The target was probable plastid-lipid-associated protein 11 (PAP11), a chloroplast protein from Arabidopsis thaliana. Its site was a largely hydrophobic surface formed by a helical segment, neighbouring strands and their loops.

Target sequence: CSIFANPAQRAKRKLLELISEEDRGLRTQKDPKKRDEIVNAIESMTVIGRSSITTDDSLSATWRLLWTTEKEQLFIIEKAGLFGTTAGDVLQVIDVNKRILNNVITFPPDGVFFVRSDIDIASPQRVNFRFNSAVLRGKNWELPLPPFGKGWFENVYMDGEIRVAKDIRGDYLIVDRAPYNWTESFV

Starting design, a 120-residue minibinder: DPEEELKKALEALERLLRALKLDPESPEAYLELAKLLLRAAKLLARAAVEEDRAGNYSEALLLYRQAILYLFRAHFYLELALEQETDPSRREQLERLIKELSDKIREYMERAYQLSEKLS

Folding the sequences together gives this model.
Amino acid sequence: CSIFANPAQRAKRKLLELISEEDRGLRTQKDPKKRDEIVNAIESMTVIGRSSITTDDSLSATWRLLWTTEKEQLFIIEKAGLFGTTAGDVLQVIDVNKRILNNVITFPPDGVFFVRSDIDIASPQRVNFRFNSAVLRGKNWELPLPPFGKGWFENVYMDGEIRVAKDIRGDYLIVDRAPYNWTESFV
Amino acid sequence: DPEEELKKALEALERLLRALKLDPESPEAYLELAKLLLRAAKLLARAAVEEDRAGNYSEALLLYRQAILYLFRAHFYLELALEQETDPSRREQLERLIKELSDKIREYMERAYQLSEKLS
């Protein structure tokens, strides 16, 4: 990277380097000093992203998890081995015009856990959501789960590559745009 | 009446989860939630074993999978409670419970796999 990169690009590069070997956050859970470093880098991204609109059509994408502090998601990823599998890509699939968000955890080759939600845009950076349904699916079976929950998240920074978010619980999420589109077309 | 007991446990679980969203998270709430999940899991597992012994493998498989999901979720809330617990004796008790629960998950997963093979 060039020393002439603008301040936003330098801050983004630092953030991505800090999270690159954190196993999507599993290692960070055990390292409060590293967590603080990442949170400080997120605050720098927040300052850079202030005043931007991060809830327009460009939010519609398949987003892939790079790093999070959200404990239940990390627990599922960490404990996938109890089920004889490993967690693959973890996704947020957002369509702003259709007002939907699907949270997805993949378990190759055939497993998937996903939660369907309604969303609405609350402010230039804030999205409200409410869970509608949840499904755990294996090769030849599907188990619907009772949905519950609502909340919000704020996209404090977003560009053509990544999105950084903070939610109602004070958890952080860093995602990139997946090089593919995920659909639940076979549910 | 096991079906009625399960229904009551699920209703209590829903009410507690709703209350947690309205209040800050607390260790007492995590423990209570875990207890309700464990109660539901025990009822489902007992029903699964009865169906299994009766040769009703499709029903047993569904019930084992449901029990496993409740145990897994209880495990999560017990871990959250353990993170906040400072008393060494209580920490040890939580650790033993988490281990017992993990062992149960593995046991039921193994049986669910065997049943899945029988039905395929």

All structures and binding changes described here were computed predictions, and none was observed experimentally.

Binder helix 3 supplied most of the starting interface. Its I68, F72, H75 and F76 covered the target's helical segment around F75 and F83, while its R65, Q66 and L69 lay against target W141 and the strand leucines L136, L143 and L145. Binder helix 1 reached target F148, and helix 4 rested on target L82 and F83. Each variant was made from the best design so far, called the working design.

The first variant combined L62Y and F72Q, and the working design was predicted to remain by far the better binder. Binder L62 had only grazed target L143, whereas F72 had nestled among target F75, I76, K79 and F83. The variant could not be placed reliably on the target. Swapping an aromatic ring for a polar amide in such a hydrophobic spot was plausibly costly, though the two mutations were not separated.

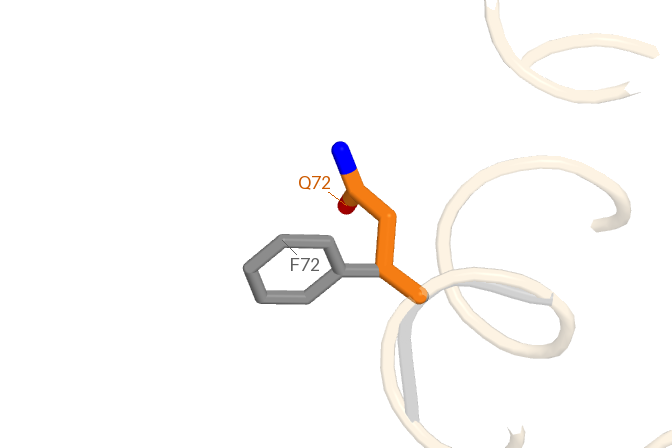
Close-up of F72Q with the old binder laid onto the new pose, the old side chain gray and the new one orange; target residues, blue in close-ups, are too distant to be drawn here. Dashes in these pictures mark polar contacts in a single prediction; the text counts only contacts that most of the models share.

The sequence containing L61Q and L62Y was predicted to bind far more loosely. Binder L61, also on helix 3, had made no consistent target contact, and L62 very little. Again no dependable pose emerged, and those sparse original contacts did not explain so large a loss.

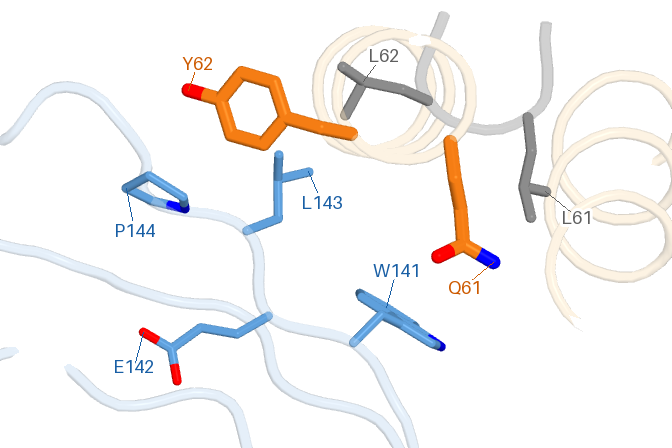
Close-up of L61Q and L62Y with target W141, E142, L143 and P144.

The modelled interaction between the target and the variant with L62Y and F72K suffered severely. Lysine put a charge where the binder's phenylalanine had met mostly nonpolar side chains, and the binding pose was uncertain. All three variants shared L62Y, making the bulky tyrosine a suspect, but it was never tested alone. None was kept.

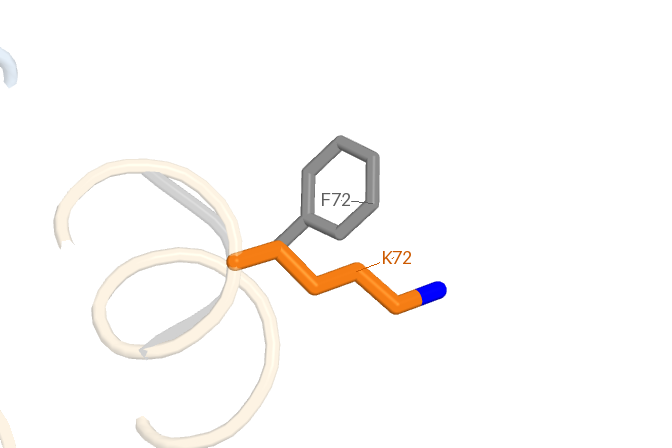
Close-up of F72K with the old binder laid onto the new pose and no target residue near enough to draw.

Against a variant with R73L and H75L, the working design was again the better predicted binder. Both helix 3 leucines kept their predecessors' partners, target F148 for position 73 and target F75 for position 75. Elsewhere, binder F76 lost touch with target K71, and helix 1 gained contacts with target P146 and P147 while bringing its K21 near target R130. Repulsion between those positive charges may have contributed, but neither mutation could be singled out.

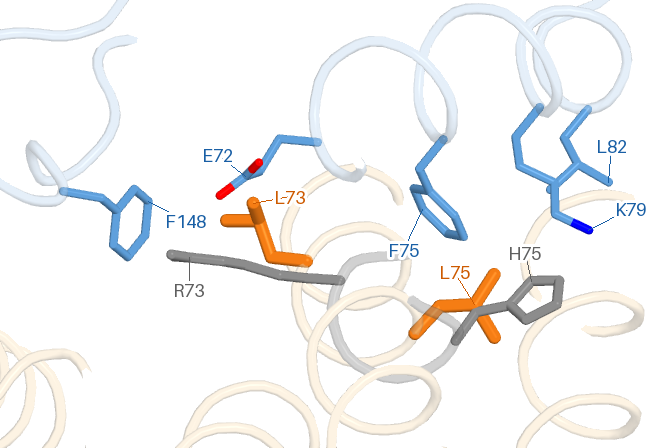
Close-up of R73L and H75L with target E72, F75, K79, L82 and F148.

The sequence containing K21S and S58E was computed to bind more tightly and became the working design. On helix 1, K21 had hydrogen-bonded to the backbone of target F148, whereas serine only brushed target G149 and R169. Position 58 on helix 3 had no lasting target contact before or after. Removing a positive charge near target arginines might have helped, as might glutamate's greater tendency to form a helix, so the credit belonged to the pair.

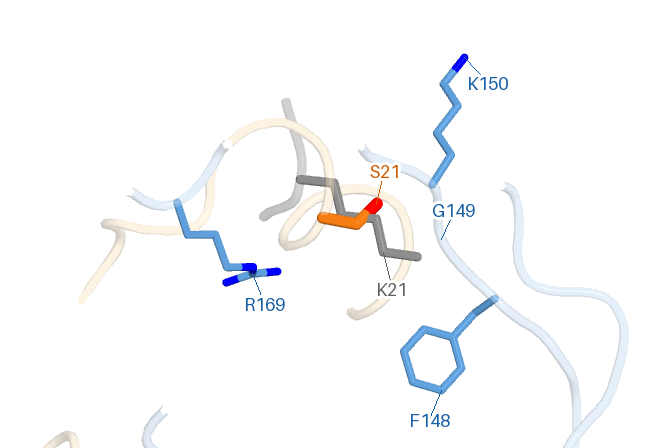
Close-up of K21S with target F148, G149, K150 and R169.

The predicted interaction with the S102D variant was essentially unaffected. The helix 4 serine had no regular partner on the target, and aspartate merely skimmed target L82, a side chain with little to offer a carboxylate. Binder S21 also settled against target F148. The mutation was not retained.

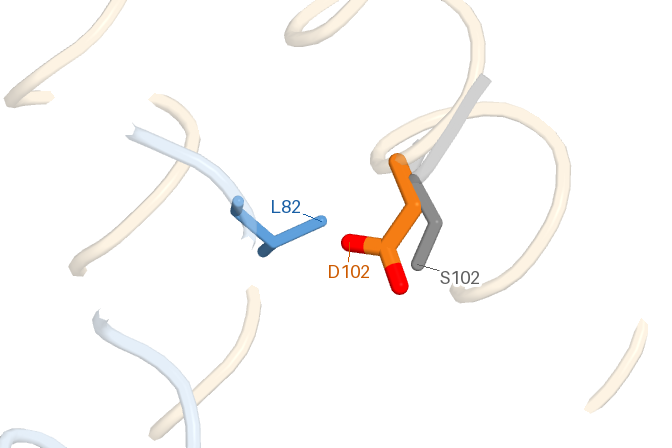
Close-up of S102D with target L82.

With H75M, the working design was predicted to be outperformed. Histidine at this helix 3 position had touched target F75, and methionine kept that contact while also reaching target L82. Its flexible, nonpolar side chain probably suited the space between the two hydrophobic residues. H75M was carried forward.

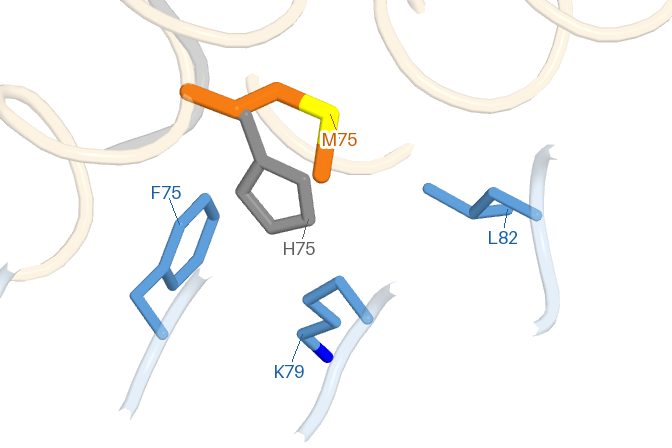
Close-up of H75M with target F75, K79 and L82.

The sequence containing R65Y was expected to bind about as tightly as the working design. Tyrosine lay against target W141 from helix 3, as arginine had, and binder L62 joined it there. However, binder E25 lost a salt bridge to target R169, and binder L69 and L80 parted from target L143 and K71, respectively. The gains and losses appeared to cancel, and arginine stayed.

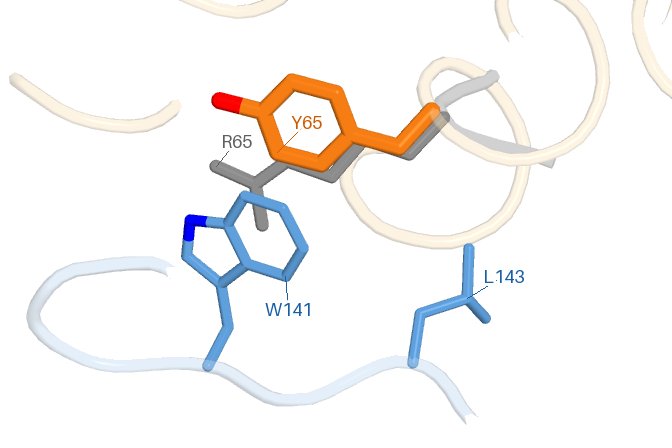
Close-up of R65Y with target W141 and L143.

The modelled interaction with the L17Q variant was little changed. Leucine on helix 1 had leaned on target F148, while glutamine found no stable partner. A salt bridge from binder R73 to target E72 also disappeared, as did binder L80's contact with target K71. These contacts seemed dispensable here, but the mutation was not adopted.

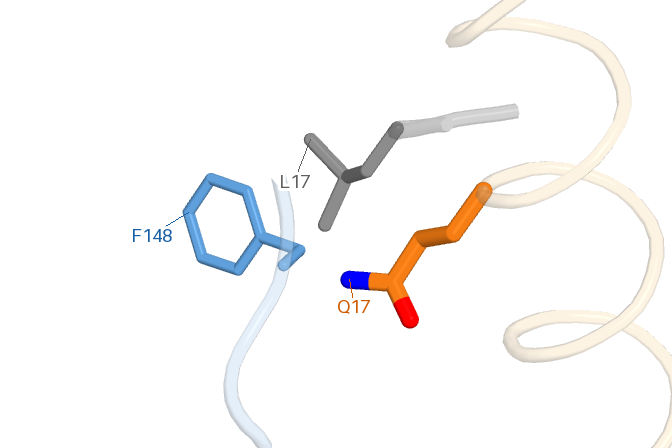
Close-up of L17Q with target F148.

With R65F, the working design was matched in predicted binding and stayed in place. Phenylalanine preserved the contact with target W141, which binder L62 now shared. Binder L22 and P24 gained contacts with target K150 and R169, while binder L69 lost target L143. As with tyrosine, an aromatic ring beside the tryptophan brought no evident advantage.

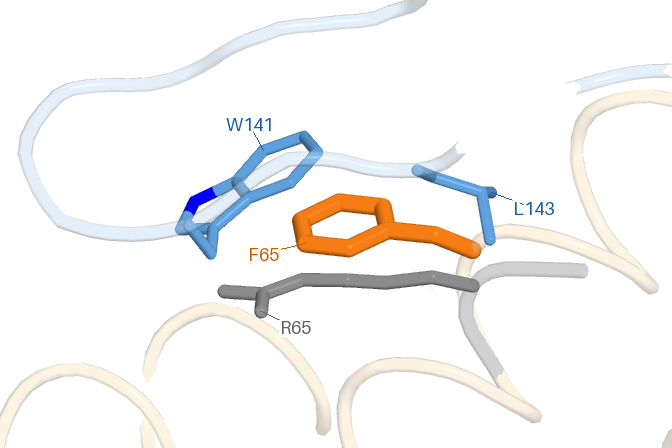
Close-up of R65F with target W141 and L143.

The sequence containing R65M was predicted to bind more tightly and was carried forward. Methionine also rested on target W141, now accompanied by both binder L61 and L62, and binder S102 met target L82. The three contacts lost with R65Y were lost here too. A slender, flexible side chain may have let both leucines close around the tryptophan in a way that arginine and the rings had not.

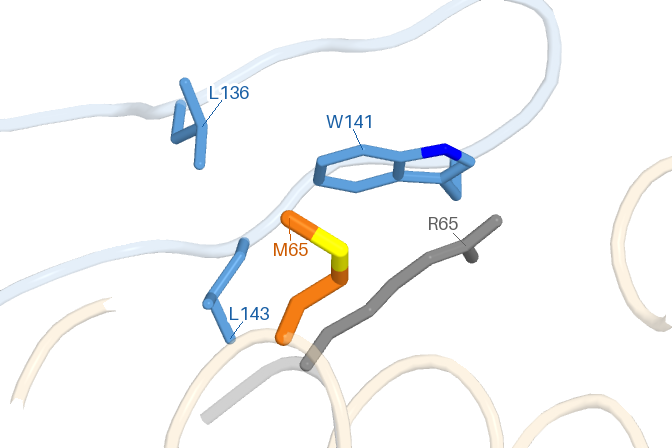
Close-up of R65M with target L136, W141 and L143.

The computed interaction with the variant carrying M75Y and S116E was about as strong as before. Tyrosine retained methionine's contacts with target F75 and L82 and added packing and a hydrogen bond with target K79. On helix 4, glutamate kept serine's backbone hydrogen bond to target N140 but traded the other for bonds to target W141 and the K139 backbone. Helix 1 also gained contacts with target P146 and F148. The cost of taking polar groups out of water may have offset these additions, and neither mutation was kept.

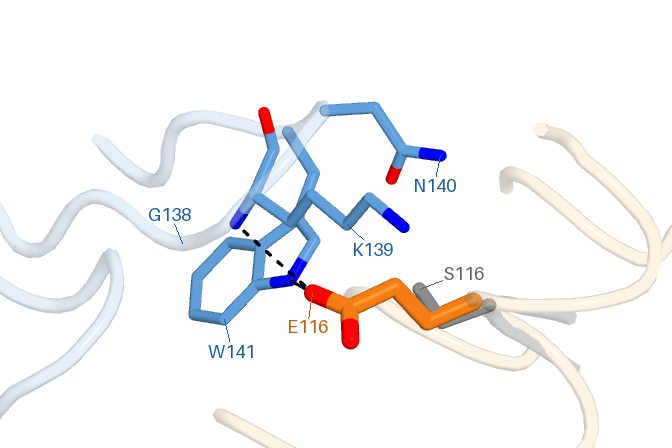
Close-up of S116E with target G138, K139, N140 and W141.

Against L61E and E83S together, the working design remained the better predicted binder. Near one end of helix 3, glutamate 61 still touched target W141 and hydrogen-bonded to it, but binder L62 shifted from that tryptophan to target L143. At the other end, serine 83 gave up the salt bridge to target K71. Binder R73's salt bridge to target E72 and binder S116's backbone bond to target N140 also went. Weaker charge pairing, a disturbed hydrophobic cluster or both could have accounted for the decline.

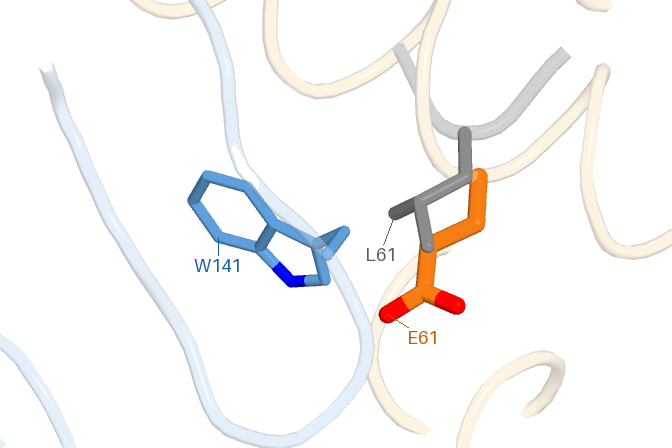
Close-up of L61E with target W141.

The sequence containing E14W bound with roughly unchanged predicted tightness. Glutamate on helix 1 had lain against target F148, whereas tryptophan sat on target P146, together with binder L13 and L17. Binder L62 also gained target L143. The extra bulk apparently redistributed the packing without strengthening it, and the mutation was left out.

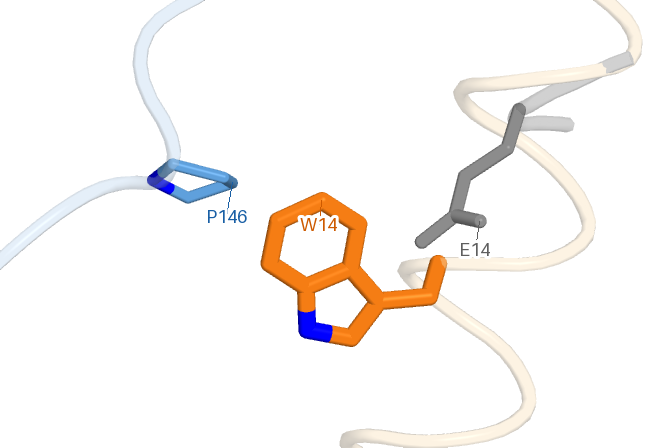
Close-up of E14W with target P146, the old binder laid onto the new pose.

The best design overall carried K21S, S58E, R65M and H75M, and was predicted to bind far better than the start, with a confidently modelled interface.

Final sequence: DPEEELKKALEALERLLRALSLDPESPEAYLELAKLLLRAAKLLARAAVEEDRAGNYEEALLLYMQAILYLFRAMFYLELALEQETDPSRREQLERLIKELSDKIREYMERAYQLSEKLS

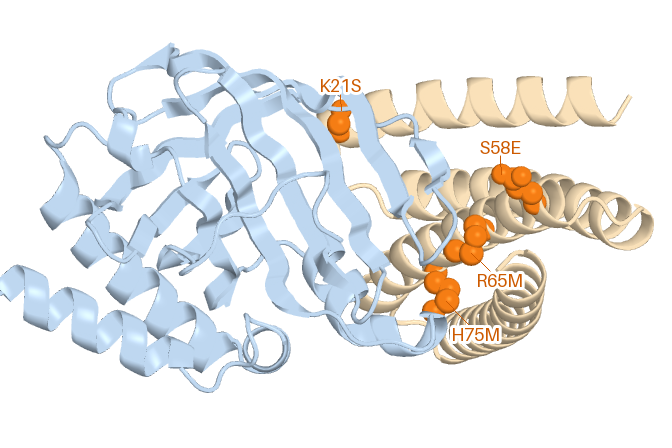
The whole final complex, with the target pale blue, the binder pale orange and the side chains that differ from the start as orange spheres.

Taken together, the predictions favored a hydrophobic face along binder helix 3. F72 sat at its centre on the target's helical segment, flanked by binder I68 and F76, with binder L69 on the strand leucines. The clearest single gains came from methionine at position 75, spanning target F75 and L82, and at position 65, joining binder L61 and L62 around target W141. Aromatic residues at 65 did no better than arginine.

Around that core, the predictions favored binder S21 and E58 as a pair. The best design also had salt bridges from binder R73 to target E72 and from binder E83 to target K71, though neither was shown to be essential. Binder positions 14, 17 and 102 tolerated the substitutions tried without benefiting, and added contacts alone were a poor guide to improvement. The combinations to avoid were R73L with H75L, L61E with E83S and, above all, tyrosine at 62 alongside a polar or charged replacement for L61 or F72.